Engineer: The target is a SWIM-type domain-containing protein: MDGTLPAVAEELLKEIRKAFRETSHVPDDLLLGLKFVFGPSAVPALDLVDQRSVTRVVSPSGRTAYQVLGSSGKLYTCYSSCHFCTCPAFGFTVLQKSESLLCKHILAVYLSQAMEACQELTVSEEQLTSILLAEEEDEG

The starting antibody Fv, numbered sequentially along each chain, is: VH: QVQLVQSGAEVKKPGASVKVSCKAFGYTFTDYYMHWVRQAPGQGLEWVGWIRPKSGKTNYAQKFQGRVTMTRDTSISTAYMELSRLRSDDTAVYYCARSQTPLLGFDIWGQGTMVTVSS VL: DIQMTQSPSSVSASVGDRVTIACRASESIQIYLNWYQQRPGKAPQLLIYAASNLKSGVPSRFSGSGSGTDFTLTINSLQPEDFATYYCQQGLHHIYTFGGGTKLEIK

Folding the sequences together gives this model.
Amino acid sequence: MDGTLPAVAEELLKEIRKAFRETSHVPDDLLLGLKFVFGPSAVPALDLVDQRSVTRVVSPSGRTAYQVLGSSGKLYTCYSSCHFCTCPAFGFTVLQKSESLLCKHILAVYLSQAMEACQELTVSEEQLTSILLAEEEDEG
Amino acid sequence: QVQLVQSGAEVKKPGASVKVSCKAFGYTFTDYYMHWVRQAPGQGLEWVGWIRPKSGKTNYAQKFQGRVTMTRDTSISTAYMELSRLRSDDTAVYYCARSQTPLLGFDIWGQGTMVTVSS
Amino acid sequence: DIQMTQSPSSVSASVGDRVTIACRASESIQIYLNWYQQRPGKAPQLLIYAASNLKSGVPSRFSGSGSGTDFTLTINSLQPEDFATYYCQQGLHHIYTFGGGTKLEIK
């Protein structure tokens, strides 16, 4: 959401935010746009948003990470500022095959922000570091 | 007014099955996971599993795989736990509890259902 | 499976005392740690979620801290209604394990 996406993808996310703020609803044409732009990630990401699966974790210094509860119950850590997710699909589909702009978890982060469905949690710097260190140890 | 109300106490013989119900009031049933937790007399808490009412998807603790089935009826906002091939060490109070995410804990609990397994 | 070890298993204290209960995970659970209070004959009640966050309506004399593997629950200025059993619970990857409990008894 910070210029790492193609302009059409960023504009679509802005239009979704605007439509949601005005009506609390995302029109069907914007939903079709999501499927066109983001491909197979779109529907699973919308489901994650509907389940309120995304939590924004913020420290006092402003450091932020996103925890996403996958449909299987697994937790994934995402960083929208660097377009990163710890899930296998990010490593394979996004990084290796370049078939998708975003994995479903990162897309769910952007959509949750746009649709005001993101859970909020403030933590200490030490707590946030614990999340980050666990990711490094479990990076696979 | 948010509450979970469970079915009444059950007495069963070894080898039988029991089905406990948990009815949700005062909130949107499909927005929360429903968990089952048991407590044997004088013992600690033991997580049995969860069901996601919207999809019906379940996840069971390894100890209960093959013996527990969790279901729900969204039209009456009710979750169910069925435990089969009962043994005397399944004697416990069985609680239902809801959660939204793992970070937010089990914020509402049912009153508990005593299940006694004896010959 | 992630094991949760609570200590002590019981503690005797007087009204007004400060009590600290420890909970240790066998591997990092980040901040996926919750605390529950259970009074005799009652269902557990959530006190603290995400290691350090008080549930709405819980008195400020309760506090939680920790991350990774080591967590504590502290009760400042113990009240008569605080004599109960306390459980920690981990929820990493949406699979749950409770600690063995700590019974807080009146001295």
């Amino acid at each position: 959401m910070d210029g790492t996406l193609p302009a059409v993808a960023e504009e679509l996310l802005k239009e979704i935010r605007k439509a949601f703020r005005e009506t609390s609803h995302v029109p069907d044409d914007l939903l079709l746009g999501l499927k066109f732009v983001f491909g197979p990630s779109a529907v699973p990401a919308l489901d994650l948003v509907d389940q309120r699966s995304v939590t924004r974790v913020v420290s006092p210094s402003g450091r932020t990470a996103y925890q996403v509860l996958g449909s299987s119950g697994k937790l994934y850590t995402c960083y929208s500022s660097c377009h990163f997710c710890t899930c296998p699909a990010f490593g394979f589909t996004v990084l290796q095959k370049s078939e998708s702009l975003l994995c479903k978890h990162i897309l769910a982060v952007y959509l949750s922000q746009a649709m005001e469905a993101c859970q909020e949690l403030t933590v200490s710097e030490e707590q946030l570091t614990s999340i980050l260190l666990a990711e490094e140890e479990d990076e696979g | 007014q948010v509450q979970l109300v469970q079915s009444g106490a059950e007495v069963k013989k070894p080898g039988a099955s029991v089905k406990v119900s948990c009815k949700a009031f005062g909130y949107t049933f499909t927005d929360y996971y429903m968990h089952w937790v048991r407590q044997a007399p004088g013992q600690g808490l033991e997580w049995v599993g969860w069901i996601r009412p919207k999809s019906g998807k379940t996840n069971y603790a390894q100890k209960f795989q093959g013996r527990v089935t969790m279901t729900r009826d969204t039209s009456i906002s009710t979750a169910y736990m069925e435990l089969s091939r009962l043994r005397s060490d399944d004697t416990a109070v069985y609680y239902c509890a809801r959660s939204q995410t793992p970070l937010l804990g089990f914020d509402i609990w049912g009153q508990g259902t005593m299940v006694t397994v004896s010959s | 499976d992630i094991q949760m070890t609570q200590s002590p298993s019981s503690v005797s204290a007087s009204v007004g005392d400060r009590v600290t209960i420890a909970c240790r995970a066998s591997e990092s659970i980040q901040i996926y740690l919750n605390w529950y209070q259970q009074r005799p004959g009652k269902a557990p009640q959530l006190l603290i979620y995400a290691a350090s966050n008080l549930k709405s309506g819980v008195p400020s004399r309760f506090s939680g801290s920790g991350s990774g593997t080591d967590f504590t629950l502290t009760i400042n200025s113990l009240q008569p209604e605080d004599f109960a059993t306390y459980y920690c619970q981990q929820g990493l990857h949406h699979i749950y394990t409770f600690g063995g409990g700590t019974k807080l008894e009146i001295k």

Analyst: Every structure and binding outcome here is a computational prediction, and none comes from an assay.

Engineer: The first mutant has arginine in place of VL His93, a CDR-L3 residue that rests against target Lys74 and Leu75 and hydrogen-bonds to the Leu75 backbone. Is that a gain, a loss or neutral for binding?

Analyst: A predicted loss, so the starting design remains the parent sequence. The mutant cannot be placed reliably on the target, which leaves no new contacts to explain the result.

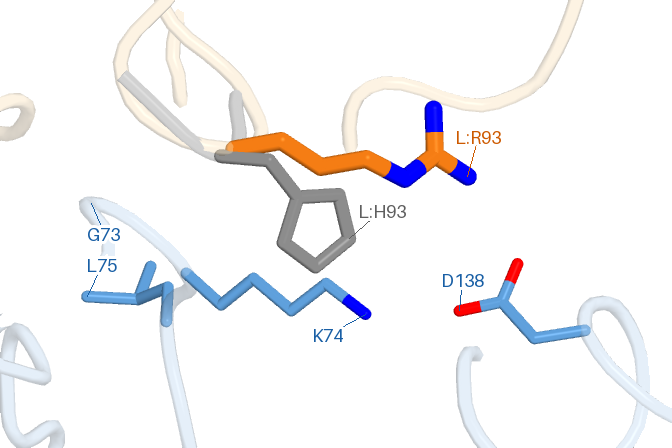
Arginine in place of VL His93 is shown with target Gly73, Lys74 and Leu75, with the old side chain gray, the new one orange and target residues blue. Throughout, dashed lines are the polar contacts of just the one model drawn; only those that persist from model to model count as bonds in the text.

Engineer: VH Lys54, in CDR-H2, forms a salt bridge with target Asp50. Would threonine in its place leave the antibody binding any differently?

Analyst: No, essentially no differently in the prediction, and lysine stays. Threonine gives up the salt bridge but lies against target Gln51 and hydrogen-bonds to it. One polar contact may make up for the other.

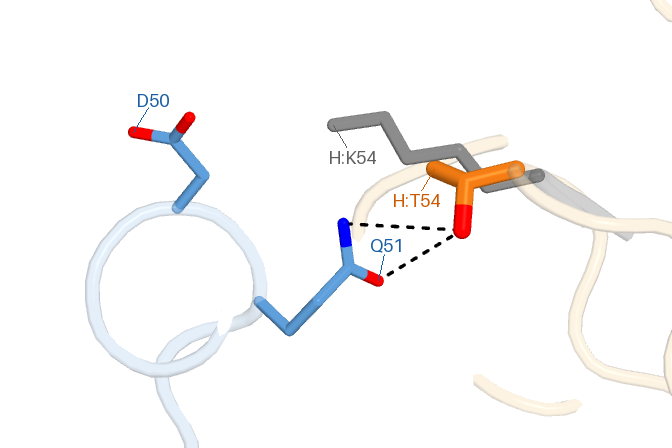
Threonine in place of VH Lys54 is shown with target Asp50 and Gln51.

Engineer: VL Ile31, in CDR-L1, sits against Gln127 and Ile131 on a target helix. Does valine in its place improve binding, or is it a liability?

Analyst: It improves predicted binding greatly, and this mutant becomes the parent sequence. Valine touches the same residues. Elsewhere, VL Gln30 gains a hydrogen bond to target Gln67, and VL Asn53 gains one to the backbone of target Thr122. VH Lys57 and VL His93 lose their bonds to the target backbone at Ser71 and Leu75 respectively, and VH Leu103 leaves target Leu121. Valine is branched and nonpolar like isoleucine but a carbon smaller, so it may let VL settle more comfortably against the helix.

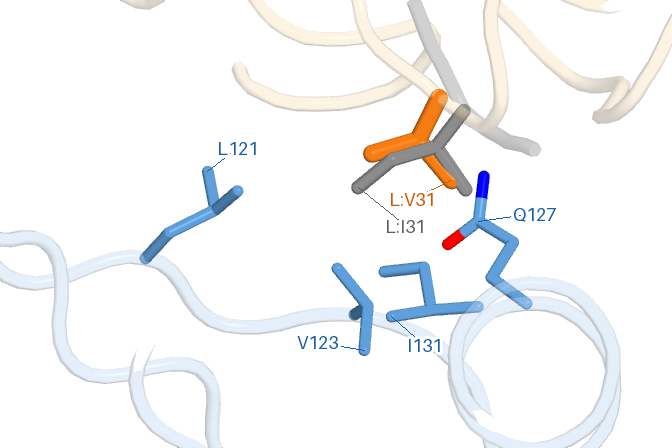
Valine in place of VL Ile31 is shown with target Leu121, Val123, Gln127 and Ile131.

Engineer: VL Leu92, in CDR-L3, contacts Leu75 on a target strand. What's the binding outcome of isoleucine in its place?

Analyst: A predicted improvement, and the mutation joins VL Val31 in the parent sequence. Isoleucine also contacts target Leu75, so the contacts alone don't explain the gain. Branching closer to the backbone may give a better fit against that hydrophobic side chain.

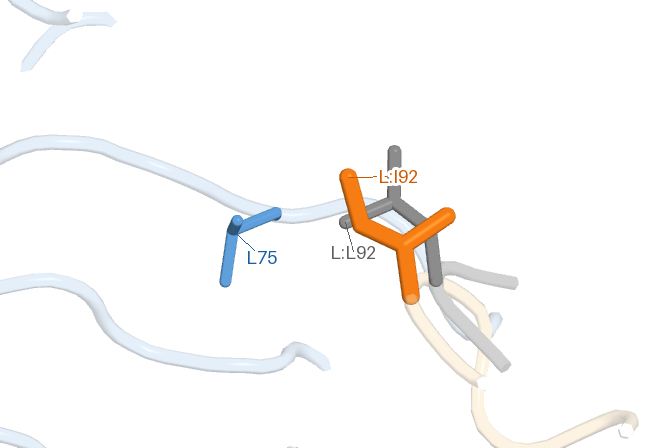
Isoleucine in place of VL Leu92 is shown with target Leu75.

Engineer: VL Gln30, in CDR-L1, now hydrogen-bonds to target Gln67 and leans on target Ile131. Is aspartate in its place tolerated without loss of affinity?

Analyst: No, predicted affinity is lost, so glutamine stays. Aspartate keeps both interactions, while VL Ser67 gains a hydrogen bond to target Ser130 and VH Gln100 loses contact with target Arg52. Those changes offer no clear cause. A shorter, negatively charged side chain may be a poor neighbor for the target's nonpolar Ile131 and acidic Glu135.

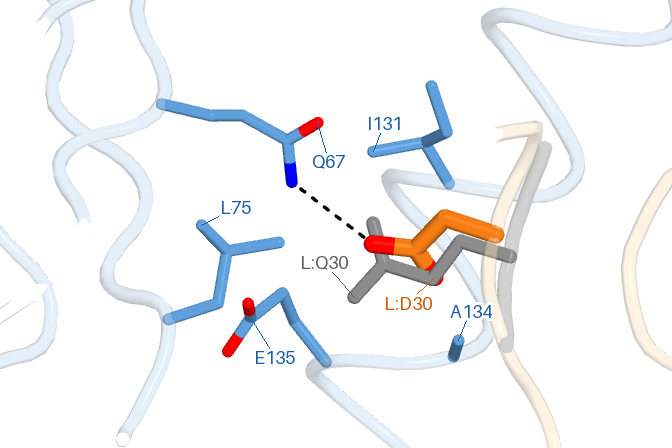
Aspartate in place of VL Gln30 is shown with target Gln67, Ile131 and Glu135.

Engineer: VL Ala50, in CDR-L2, lies against Leu121 on a target strand. Would you label leucine in its place a gain, a loss or neutral?

Analyst: A large predicted loss, and alanine is kept. The antibody shifts on the target, and the new leucine's backbone hydrogen-bonds to target Gln127. VH Leu104 reaches target Leu121, but VH Tyr33 and VH Arg52 lose their bonds to the target backbone at Gln51 and Asp50, and VH Lys54 leaves target Asp50. VH Arg52 also ends up against target Arg52, bringing positive charges together. There is probably too little room for leucine, so its bulk disturbs contacts as far away as VH.

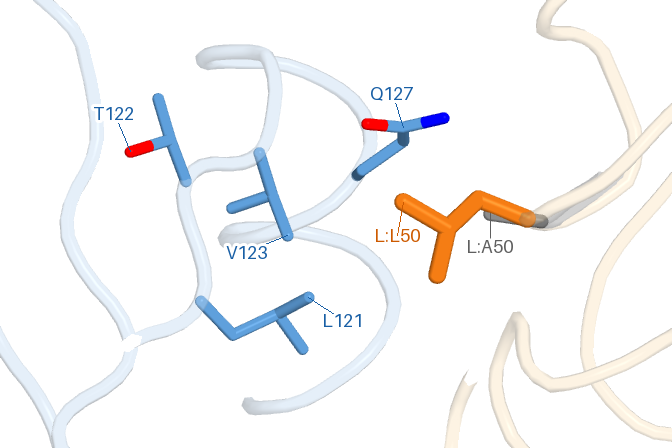
Leucine in place of VL Ala50 is shown with target Leu121, Thr122, Val123 and Gln127, with the old binder laid onto the new pose.

Engineer: In the current parent sequence, VL His93 touches target Gly73 and hydrogen-bonds to its backbone. Would arginine in place of His93 make this version bind any differently?

Analyst: No, predicted binding is essentially the same, and histidine stays. Arginine touches target Gly73 without the hydrogen bond, and VH Pro102 takes over from VH Gln100 against target Arg52. The same mutation is unfavorable in the starting design, where histidine engages target Lys74 and Leu75, so its cost seems to depend on how the loop sits.

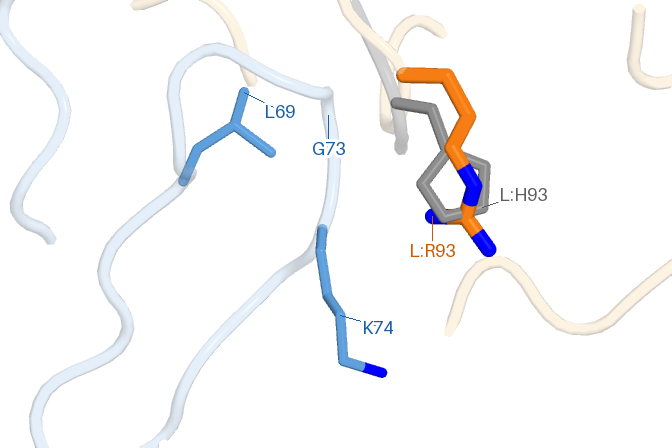
Arginine in place of VL His93 is shown with target Leu69, Gly73 and Lys74.

Engineer: VH Arg52, in CDR-H2, hydrogen-bonds to the backbone of target Asp50. Does tyrosine in its place improve binding, or is it a liability?

Analyst: It improves computed binding and enters the parent sequence. Tyrosine keeps that bond and also rests against target Gln51, though VH Lys54 loses its packing with target Asp50, as does VH Leu104 with target Gln119. The ring probably offers a useful flat surface, and removing a positive charge near target Arg52 may help too.

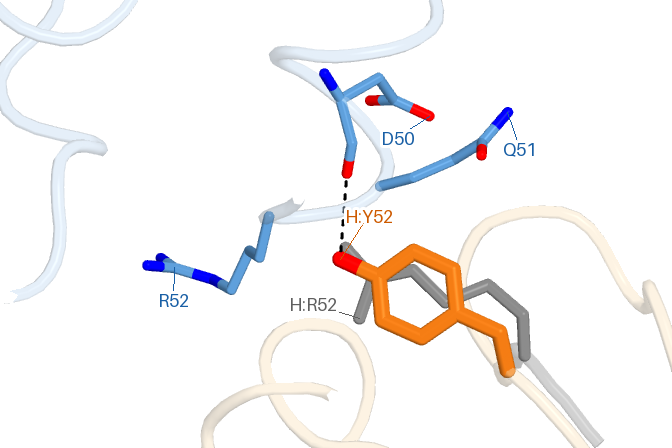
Tyrosine in place of VH Arg52 is shown with target Asp50, Gln51 and Arg52.

Engineer: VH Pro102, in CDR-H3, nestles against target Arg52 and Leu69. What's the binding outcome of glutamine in its place?

Analyst: A predicted reduction, so proline stays. Glutamine holds on to target Leu69 but loses target Arg52. A new hydrogen bond from VL Gln30 to target Glu135 and a contact between VL His94 and target Gly73 don't compensate. Proline's compact ring may both fill this spot and steady the loop in a way that flexible glutamine cannot.

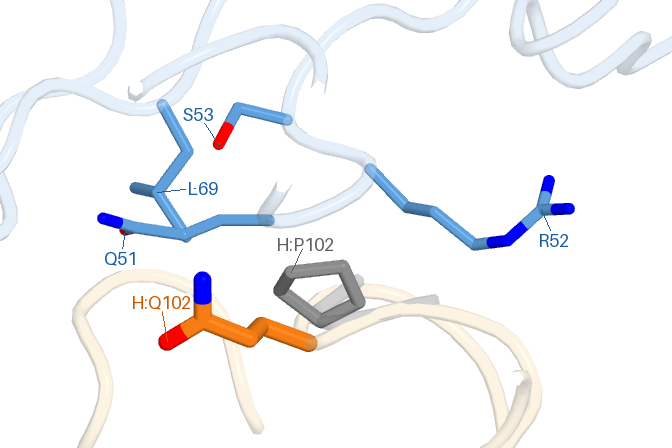
Glutamine in place of VH Pro102 is shown with target Gln51, Arg52, Ser53 and Leu69.

Engineer: VH Leu104, also in CDR-H3, only grazes target Leu121. Is serine in its place tolerated without loss of affinity?

Analyst: Yes, with predicted affinity about unchanged, and the parent sequence keeps leucine. Serine just brushes target Gln119, while VH Thr101 picks up a contact with target Arg52. Position 104 seems too peripheral for the loss of hydrophobic bulk to matter much.

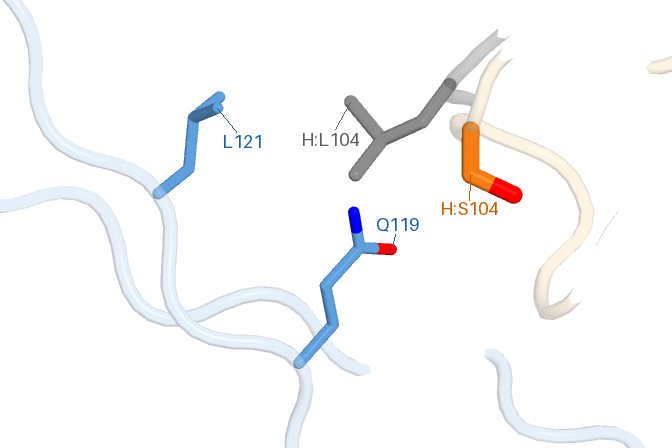
Serine in place of VH Leu104 is shown with target Gln119 and Leu121.

Engineer: Take serine in place of VL Gln30, the residue that bonds to target Gln67 and touches target Ile131. Is it a gain, a loss or neutral?

Analyst: A loss in modelled binding, and glutamine is retained. Serine makes only faint contact with either partner, probably because it is too short. Together with the aspartate mutant, this suggests a preference for a polar side chain with glutamine's reach.

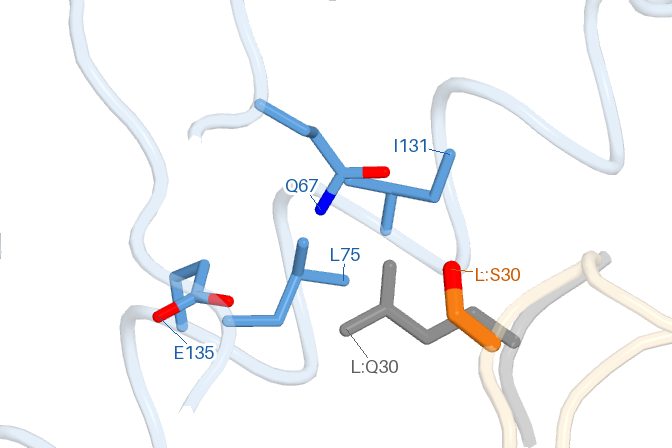
Serine in place of VL Gln30 is shown with target Gln67, Leu75, Ile131 and Glu135.

Engineer: VL Tyr32, in CDR-L1, hydrogen-bonds to target Gln67 and lies across the target's Gln67, Leu75 and Leu121. Would the antibody bind any differently with arginine in its place?

Analyst: Yes, it is predicted to bind far more weakly, so tyrosine stays. No trustworthy bound arrangement emerges, so arginine's contacts are unknown. A flexible, charged side chain is probably a poor substitute for a ring that covers hydrophobic strand residues while also supplying a hydrogen bond.

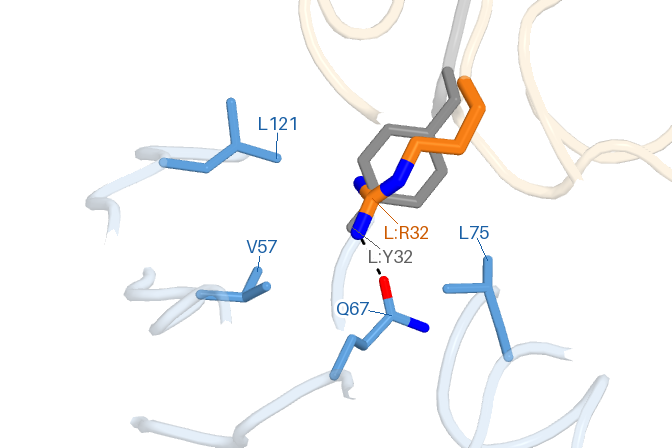
Arginine in place of VL Tyr32 is shown with target Val57, Gln67, Leu75 and Leu121.

Engineer: VH Thr101, in CDR-H3, touches target Gln119. Does serine in its place improve binding, or is it a liability?

Analyst: Neither; it's predicted to be neutral, and threonine remains. Serine still touches target Gln119, and the backbone of VH Gln100 gains a hydrogen bond to target Arg52. Threonine's extra methyl group appears to contribute little.

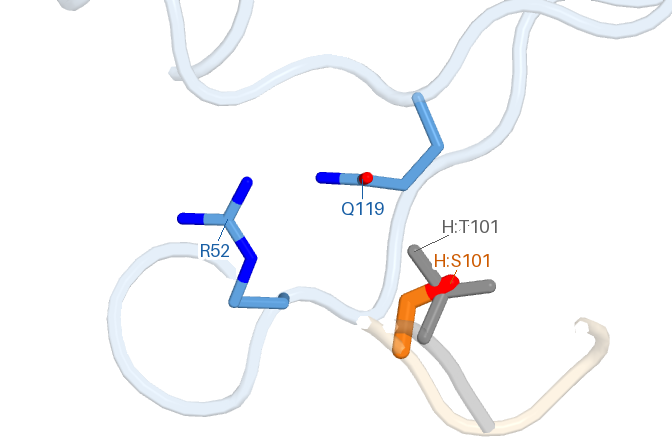
Serine in place of VH Thr101 is shown with target Arg52 and Gln119.

Engineer: VL Tyr49, a framework residue, rests on target Leu121. What's the binding outcome of threonine in its place?

Analyst: No meaningful shift is predicted, and the parent sequence stands. Threonine has no consistent contact with the target, while VH Leu104 gains one with target Gln119. The ring seems dispensable, perhaps because VL Tyr32 and Ala50 also cover target Leu121.

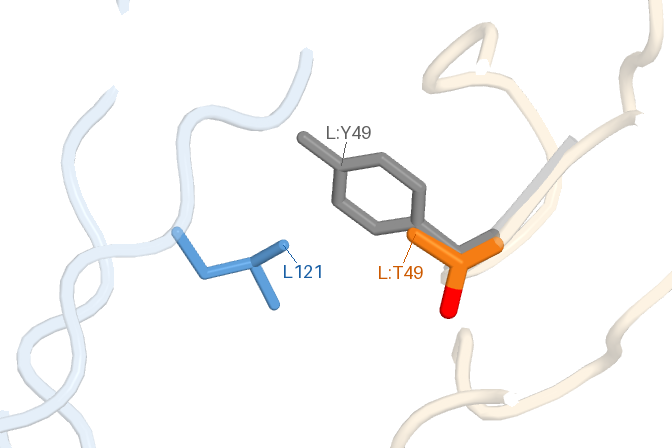
Threonine in place of VL Tyr49 is shown with target Leu121.

Engineer: Is arginine in place of VH Thr101, which contacts target Gln119, tolerated without loss of affinity?

Analyst: Yes, with computed affinity essentially unchanged, so it isn't carried forward. Arginine lies against target Arg52 and Gln119, and hydrogen-bonds to Gln119 and the backbone of target Ala117. VH Asp31 also gains a salt bridge with target Arg52. However, the new positive charge sits close to that same target arginine, and repulsion may cancel the benefit of the added contacts.

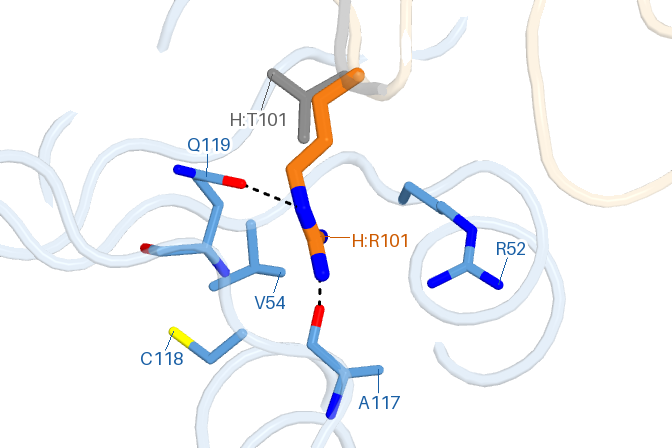
Arginine in place of VH Thr101 is shown with target Arg52, Ala117 and Gln119.

Engineer: Which design ranks best overall?

Analyst: The one with valine in place of VL Ile31, isoleucine in place of VL Leu92 and tyrosine in place of VH Arg52. Its predicted binding is far better than the starting design's, and its interface is modelled with confidence.

Its sequence is: VH: QVQLVQSGAEVKKPGASVKVSCKAFGYTFTDYYMHWVRQAPGQGLEWVGWIYPKSGKTNYAQKFQGRVTMTRDTSISTAYMELSRLRSDDTAVYYCARSQTPLLGFDIWGQGTMVTVSS VL: DIQMTQSPSSVSASVGDRVTIACRASESIQVYLNWYQQRPGKAPQLLIYAASNLKSGVPSRFSGSGSGTDFTLTINSLQPEDFATYYCQQGIHHIYTFGGGTKLEIK

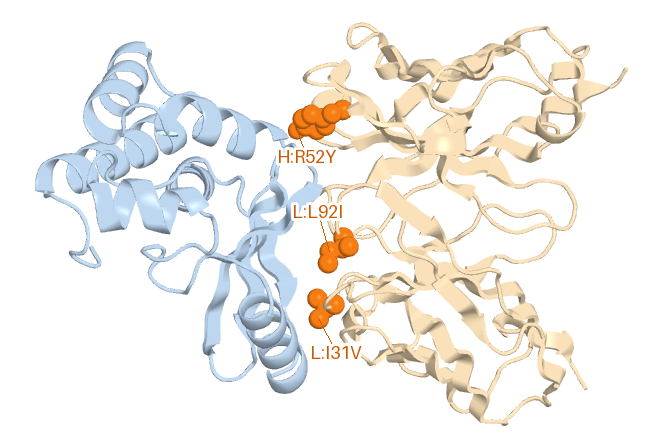
The whole final complex is shown with the target pale blue, the binder pale orange and the side chains that differ from the start as orange spheres.

Engineer: What does this target want from a binder?

Analyst: In VL, the predictions favor a close fit over the target's strands and the neighboring helix. That means aromatic Tyr32 across target Gln67, Leu75 and Leu121, small Ala50 against target Leu121, compact Val31 against target Gln127 and Ile131, and branched Ile92 on target Leu75. Long, neutral VL Gln30 spans target Gln67 and Ile131. In VH, they favor a hydrogen-bonding aromatic, Tyr52, beside target Asp50 and Gln51, and rigid Pro102 against target Arg52 and Leu69.

VH positions 54, 101 and 104 and VL position 49 accept the mutations tried with little predicted effect, while tolerance at VL position 93 depends on the parent sequence. The predictions argue against extra bulk at VL 31 or 50, short or acidic side chains at VL 30, and trading the ring of VL Tyr32 or VH Pro102 for a flexible polar or charged side chain.